# Side-chain replacements in a minibinder against an Odoribacteraceae sigma-70 factor

The starting design is a 66-residue minibinder that rests its first and fourth helices against a helical surface of the target, a DNA-directed RNA polymerase sigma-70 factor from Odoribacteraceae.

Target sequence: MMGETPKDVHSLMLGDEKVFQVLFVDYYSVLVSFAMKYLDNQDVAEDIVQDVFVKIWETREKLGAVDNLSAYLYQMVRYKCFSHLRAEKVRQRVTKSFTEEFDETEINEYIKNETFRIVMNALEDLPPGSRNVFSRAIQGYSAKEIAEELGIAVETVKKQKQVARRLLKEKLGNLFTLFFTMV

Starting design: PPLSPRARIVANILLILYPDDPDVYSRVKRVLETGDARGVAALRRRYRGDKVVAPILQQFEIELAS

Predicted complex (target, then binder):
Amino acid sequence: MMGETPKDVHSLMLGDEKVFQVLFVDYYSVLVSFAMKYLDNQDVAEDIVQDVFVKIWETREKLGAVDNLSAYLYQMVRYKCFSHLRAEKVRQRVTKSFTEEFDETEINEYIKNETFRIVMNALEDLPPGSRNVFSRAIQGYSAKEIAEELGIAVETVKKQKQVARRLLKEKLGNLFTLFFTMV
Amino acid sequence: PPLSPRARIVANILLILYPDDPDVYSRVKRVLETGDARGVAALRRRYRGDKVVAPILQQFEIELAS
Repeated sequence: MMGETPKDVHSLMLGDEKVFQVLFVDYYSVLVSFAMKYLDNQDVAEDIVQDVFVKIWETREKLGAVDNLSAYLYQMVRYKCFSHLRAEKVRQRVTKSFTEEFDETEINEYIKNETFRIVMNALEDLPPGSRNVFSRAIQGYSAKEIAEELGIAVETVKKQKQVARRLLKEKLGNLFTLFFTMV
Repeated sequence: PPLSPRARIVANILLILYPDDPDVYSRVKRVLETGDARGVAALRRRYRGDKVVAPILQQFEIELAS
């Protein structure tokens, strides 16, 4: 399926309209069907999927931050479905309506978890040395404690933190732009 | 009571990513040490134009409210 190789992603980043059209054809129906798991209105599901493809095209130069474009498309559609449901619940509370199909707590919990998931997934893509250091540092271990546990110098821990910081800021900047920013 | 595990993780991510930003660092350290979440929302609003720190600070607020 389109978008499963680095070559496909690279072509999209360069603005290859034919590659984009193939991506759209390959994924449109399956993404609409996926959105319909959360939504009971096909017109809304189609609007959401179309918005995702518009976003992909507009921000295509940042797709290099995405490890798996197929998985990313599903994640974007799912996030927008829950964002739509949250907005619908707000309107229903104003009119004193209640929908029993989606618990407001569950919708809020899902939206809450997406930023956390994006950050944690970015950590998995760090080089092994930086990943091992950073995974312990986020749990609160000191540089000295990490050095003792990993059998490396404290200076190496500090250097690996610096590497992780630069890589994560670049990757998260691109991913948050793709996922959250509307320009 | 101590911060939730996820709140501690997000706090530590902020400390690692922004060790040289005294506003972010000192505020997050205070939350880790005391549990006092005051000022985090103001910090997020100050950094609302930063595409990396603003979403992470928003997540921190959410974890602290849980």

Helix 1 runs from target Asn113 and Phe116 past Ile138 to Arg165 and Lys169. Helix 4 lies against target Lys112, Thr115, Phe116, Leu172 and Phe176. All structures, and all gains, losses and ties in binding, are computational estimates, not measurements. Every replacement is made in the binder.

## Trial 1: p.Asn12Arg and p.Gln59Phe

Binder Asn12, in helix 1, touches target Ile138 and hydrogen-bonds to its backbone. Binder Gln59, in helix 4, hydrogen-bonds to the backbone of target Lys112 and contacts Thr115 and Phe116. Should arginine and phenylalanine be adopted here, the target is predicted to be held more tightly, and both are carried forward.

Arg12 reaches along target Ile138, Gln139 and Gly140, while Phe59 lies against Lys112 and Thr115. Broader packing may outweigh the lost hydrogen bonds, although neither replacement can be credited alone.

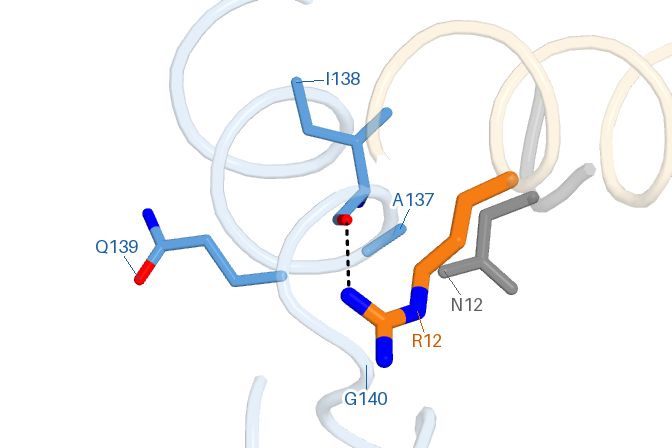
The p.Asn12Arg site beside target Ala137, Ile138, Gln139 and Gly140, with the old side chain gray, the new one orange and target residues blue. Each close-up shows one of several predicted models, with close polar atoms joined by dashes; only those that persist from model to model count as bonds in the text.

## Trial 2: p.Ile16Asp and p.Pro19Glu

Binder Ile16, in helix 1, contacts target Phe134, Ala137 and Ile138, and its backbone hydrogen-bonds to Arg165. Binder Pro19, in the following loop, rests on that same arginine. With acids at both positions, predicted binding improves, and this variant becomes the best design so far.

Asp16 gives up target Ala137 but adds a salt bridge to Arg165, and Glu19 pairs with Lys161 and Arg165. Charge complementarity with this basic patch is a plausible reason for the gain.

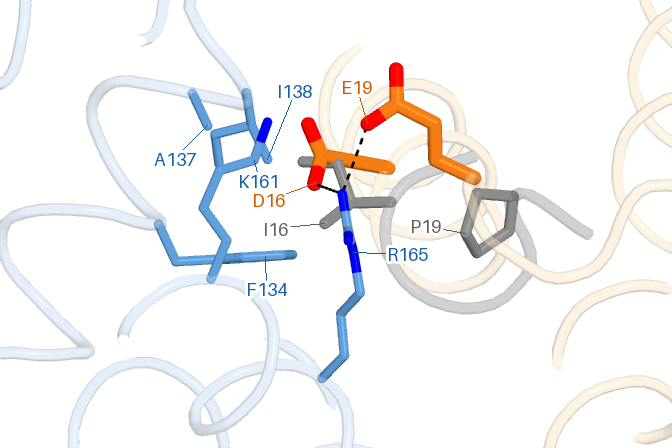
The p.Ile16Asp and p.Pro19Glu sites with target Phe134, Ile138, Lys161 and Arg165.

## Trial 3: p.Arg6Phe and p.Leu17Gln

In binder helix 1, Arg6 hydrogen-bonds to target Asn113 and lies on Phe116, while Leu17 sits among target Arg165, Leu168 and Lys169. Modelling leaves this variant far less able to bind than the best design so far.

No reliable pose emerges. Phenylalanine cannot make the arginine's hydrogen bond, and glutamine puts an amide among largely nonpolar contacts; either could be responsible.

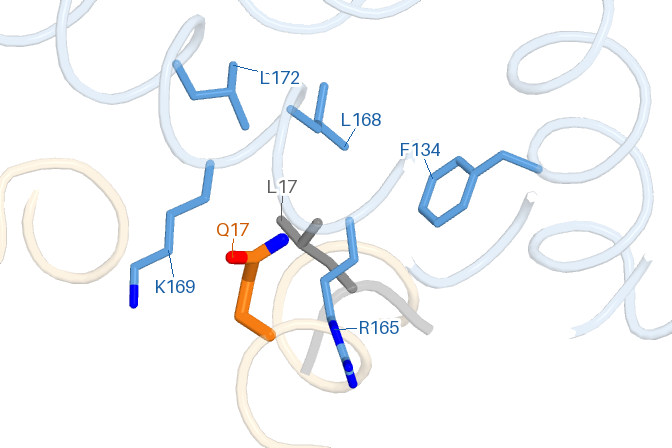
The p.Leu17Gln site with target Arg165, Leu168 and Lys169.

## Trial 4: p.Asp16Val and p.Leu17Lys

Binder Asp16 forms a salt bridge with target Arg165, and its neighbour Leu17 contacts Leu168 and the flanking Arg165 and Lys169. For this pair, computed binding is much lower.

The binder's placement is uncertain. Removing an acid and adding a lysine beside basic target residues probably makes the charges less compatible.

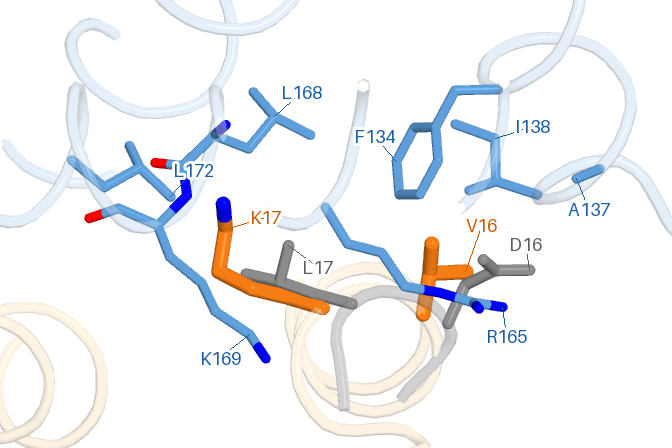
The p.Asp16Val and p.Leu17Lys sites, overlaid on the earlier design's pose, with target Phe134, Arg165, Leu168 and Lys169.

## Trial 5: p.Ile9Asp and p.Phe59Thr

Binder Ile9, in helix 1, only grazes target Met120, whereas Phe59 covers Lys112 and Thr115. The variant loses much of its predicted affinity.

It has no dependable binding geometry. Threonine offers less surface than the ring, and aspartate places a charge near a nonpolar part of the target, so both may contribute.

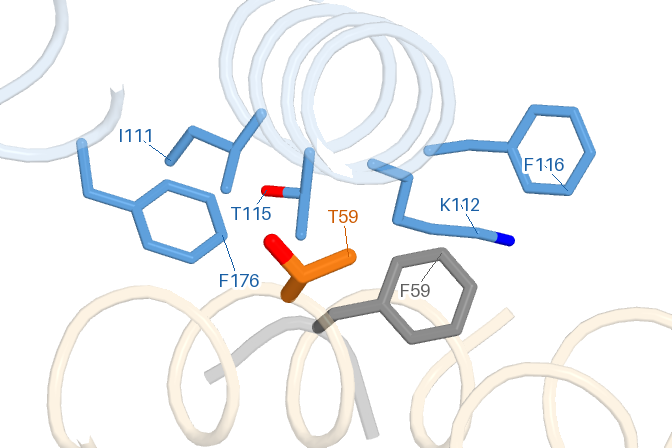
The p.Phe59Thr site, overlaid on the earlier design's pose, with target Lys112, Thr115 and Phe116.

## Trial 6: p.Arg6Leu and p.Ile56Tyr

Binder Arg6 engages target Asn113 and Phe116, and Ile56, in helix 4, fits against target Val119 and Phe176. With leucine and tyrosine in their places, the target is expected to be held far more weakly.

The complex cannot be modelled with confidence. Leucine forfeits the hydrogen bond, and tyrosine may be too bulky for the space that isoleucine fills.

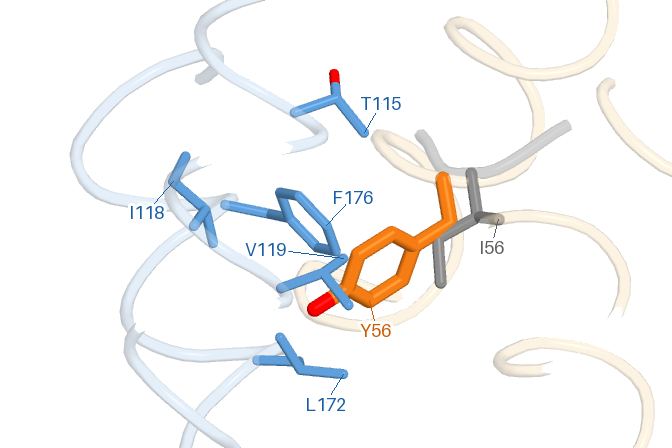
The p.Ile56Tyr site, overlaid on the earlier design's pose, with target Thr115, Val119, Leu172 and Phe176.

## Trial 7: p.Arg6Lys and p.Leu17Ile

These replacements preserve the charge of binder Arg6, which bonds to target Asn113, and the hydrophobicity of Leu17, which touches target Arg165, Leu168 and Lys169. Predicted binding suffers severely.

Lys6 stays on target Phe116 but loses the bond to Asn113, and Ile17 no longer reaches Arg165. Neighbouring contacts also shift. Side-chain shape thus appears to matter at one or both positions.

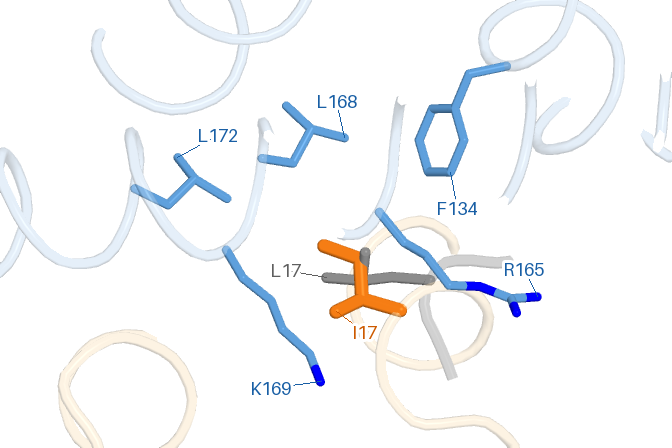
The p.Leu17Ile site with target Arg165, Leu168 and Lys169.

## Trial 8: p.Arg12Ala and p.Glu63Leu

Binder Arg12 now rests on target Ile138, and Glu63, in helix 4, forms a salt bridge with target Lys112. The variant is predicted to be much less able to bind.

Ala12 and Leu63 touch the same partners, but the salt bridge is gone and alanine offers little surface. Binder Val52 also leaves target Leu172. The lost charge pair is a plausible contributor.

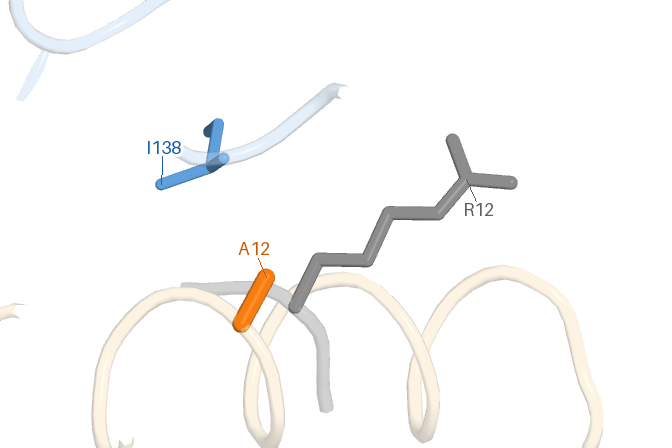
The p.Arg12Ala site beside target Ile138.

## Trial 9: p.Ile13Val and p.Gln58Arg

Binder Ile13, in helix 1, contacts target Val119 and Ile138, and Gln58, in helix 4, touches target Ile111. For this pair, computed binding is about steady, and the best design so far is retained.

Val13 keeps both partners, suggesting that a slightly smaller aliphatic group suffices. Arg58 adds contact with target Phe180 but approaches the like-charged Arg86, and binder Asp16 loses its salt bridge. These effects may offset one another.

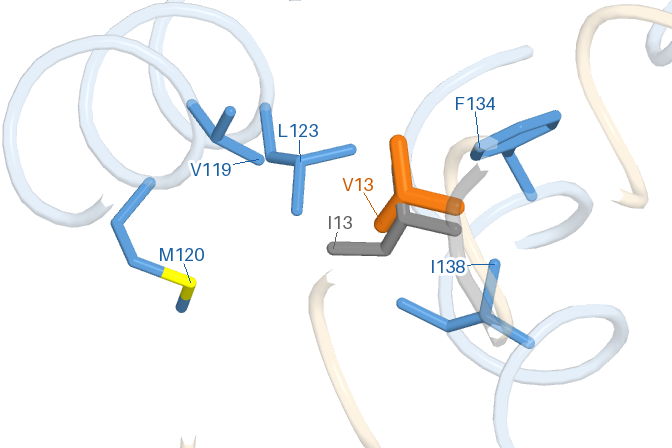
The p.Ile13Val site with target Val119, Leu123, Phe134 and Ile138.

## Trial 10: p.Leu17Trp and p.Ile62Asn

Binder Leu17 sits against target Arg165, Leu168 and Lys169, while Ile62, in helix 4, contacts target Asn108, Ile111 and Lys112. The variant's predicted affinity falls steeply.

No trustworthy pose is found. Tryptophan may overfill the leucine's site, and asparagine removes hydrophobic surface from helix 4.

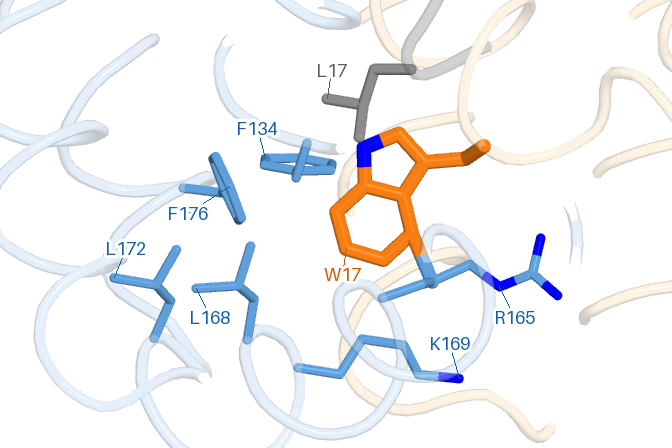
The p.Leu17Trp site with target Phe134, Arg165, Leu168 and Lys169.

## Trial 11: p.Leu17Phe and p.Ile62Thr

The same binder residues, Leu17 by target Leu168 and Ile62 by target Ile111, receive a smaller ring and a β-branched alcohol. Should these be adopted, the modelled hold on the target is far weaker.

The pose is again unresolved. A flat ring may fit poorly at position 17, or threonine may be too small and polar at position 62.

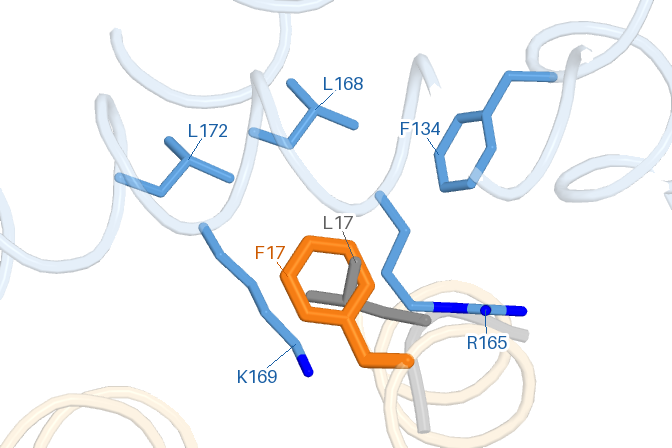
The p.Leu17Phe site with target Arg165, Leu168, Lys169 and Leu172.

## Trial 12: p.Asp16Val and p.Lys51Ile

Binder Asp16 touches target Phe134 and Ile138 and pairs with Arg165. Binder Lys51, in a loop, only brushes target Leu172, Gly173, Phe176 and Thr177. Predicted binding is essentially unaffected, and the variant is not carried forward.

Val16 trades the salt bridge for contact with target Ala137 and keeps the backbone hydrogen bond, while Ile51 touches Gly173. Because valine is tolerated here, Lys17 is the likelier cause of the loss in trial 4. Glu19 may likewise have mattered more than Asp16 in trial 2.

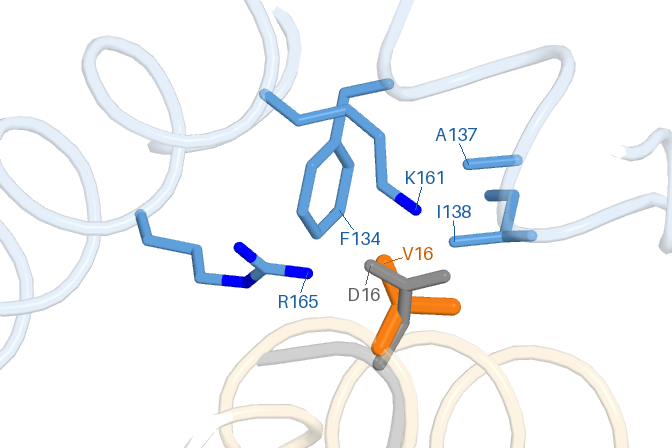
The p.Asp16Val site with target Phe134, Ala137, Ile138 and Arg165.

## Trial 13: p.Val10Leu and p.Leu17Asn

Binder Val10, in helix 1, lies on target Phe116, and Leu17 contacts target Arg165, Leu168 and Lys169. The variant is computed to be less able to bind.

Leu10 extends to target Val119, but Asn17 makes no persistent contact and binder Tyr18 leaves Lys169. Lost packing probably outweighs the added contact. The contacts do not establish why this loss is milder than the others involving position 17.

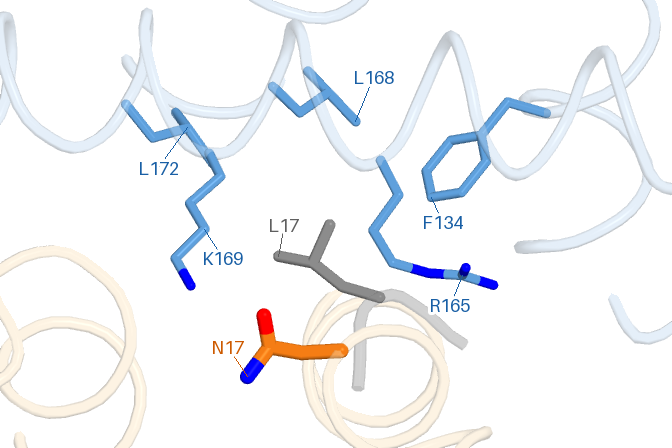
The p.Leu17Asn site with target Arg165, Leu168 and Lys169.

## Trial 14: p.Phe59Gln and p.Ile62Tyr

Binder Phe59 covers target Lys112 and Thr115, and Ile62 adjoins Asn108, Ile111 and Lys112. For this pair, which restores the original glutamine, predicted binding is far lower.

The binder has no well-defined placement. Gln59 is compatible with the starting pose, so crowding by Tyr62 is a reasonable suspect, although losing the phenylalanine may also count.

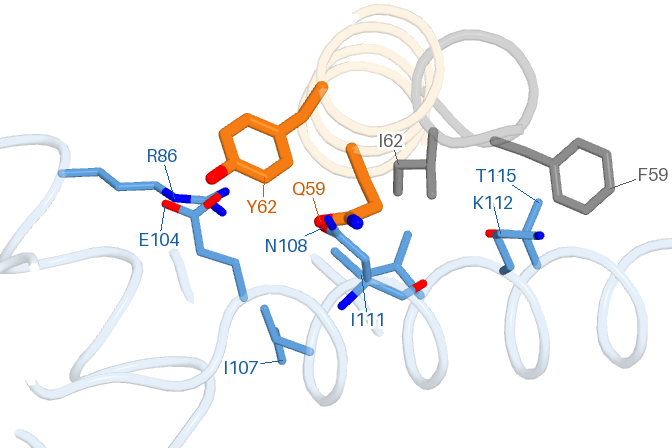
The p.Phe59Gln and p.Ile62Tyr sites, overlaid on the earlier design's pose, with target Asn108, Ile111, Lys112 and Thr115.

## Trial 15: p.Lys51Leu and p.Glu63Val

Binder Lys51 skims the target around Gly173 and Thr177, and Glu63 pairs with target Lys112. The variant loses predicted affinity.

Leu51 remains peripheral, and Val63 touches Lys112 without a salt bridge. Binder Arg6 also loses its bond to target Asn113. Together with trial 8, this suggests that the acid at position 63 is useful.

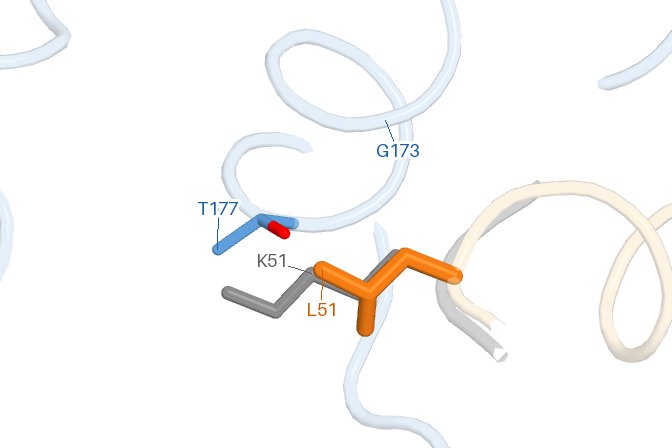
The p.Lys51Leu site with target Gly173 and Thr177.

## Trial 16: p.Arg12Ile and p.Asp16Glu

Binder Arg12 and Asp16 both touch target Ile138, and Asp16 also contacts Phe134 and pairs with Arg165. With isoleucine and glutamate, the target is expected to be held about equally tightly, so the best design so far stands.

Ile12 keeps its partner, and Glu16 preserves the salt bridge while reaching target Ala137, although binder Glu19 loses Lys161. Position 12 appears to need packing surface more than charge.

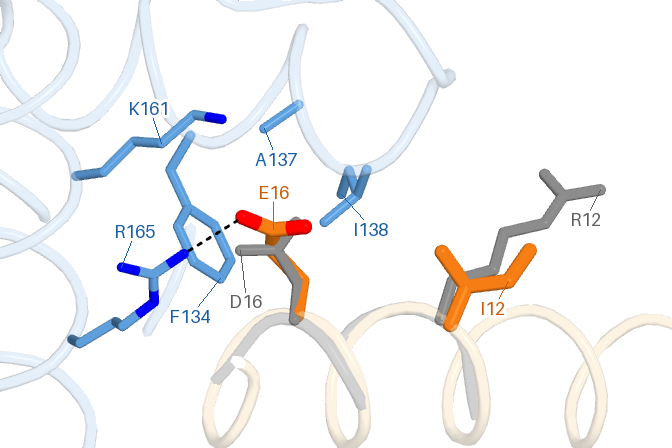
The p.Arg12Ile and p.Asp16Glu sites with target Phe134, Ala137, Ile138 and Arg165.

## The resulting design

The overall best is the trial 2 design, carrying p.Asn12Arg, p.Ile16Asp, p.Pro19Glu and p.Gln59Phe. It is predicted to bind far better than the starting design, with a confidently modelled interface.

Final sequence: PPLSPRARIVARILLDLYEDDPDVYSRVKRVLETGDARGVAALRRRYRGDKVVAPILQFFEIELAS

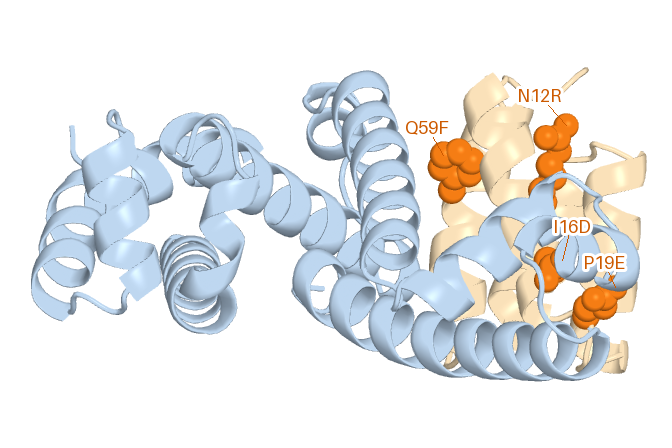
The final complex, with the target pale blue, the binder pale orange and the side chains that differ from the start as orange spheres.

## What the target wants from a binder

Because replacements come in pairs, each positional preference is an inference. The predictions favor closely fitting nonpolar side chains along both helices: binder Leu17 against target Leu168, Val10 on Phe116, isoleucine or valine at position 13 by Val119 and Ile138, Ile56 against Phe176, Phe59 over Lys112 and Thr115, and Ile62 beside Ile111.

Around these, the predictions favor acids facing the target's basic residues: binder Glu19 by Lys161 and Arg165, Asp20 by Lys169, and Glu63 by Lys112. Binder Arg6 is best kept for its hydrogen bond to target Asn113. There is more latitude at binder position 12 (arginine or isoleucine), position 16 (aspartate, glutamate or valine) and the peripheral positions 51 and 58.

The predictions argue against replacing binder Leu17 or Arg6, even conservatively, and against tyrosine at position 56 or 62, small polar residues at 59 or 62, aspartate at 9, and loss of the acid at 63.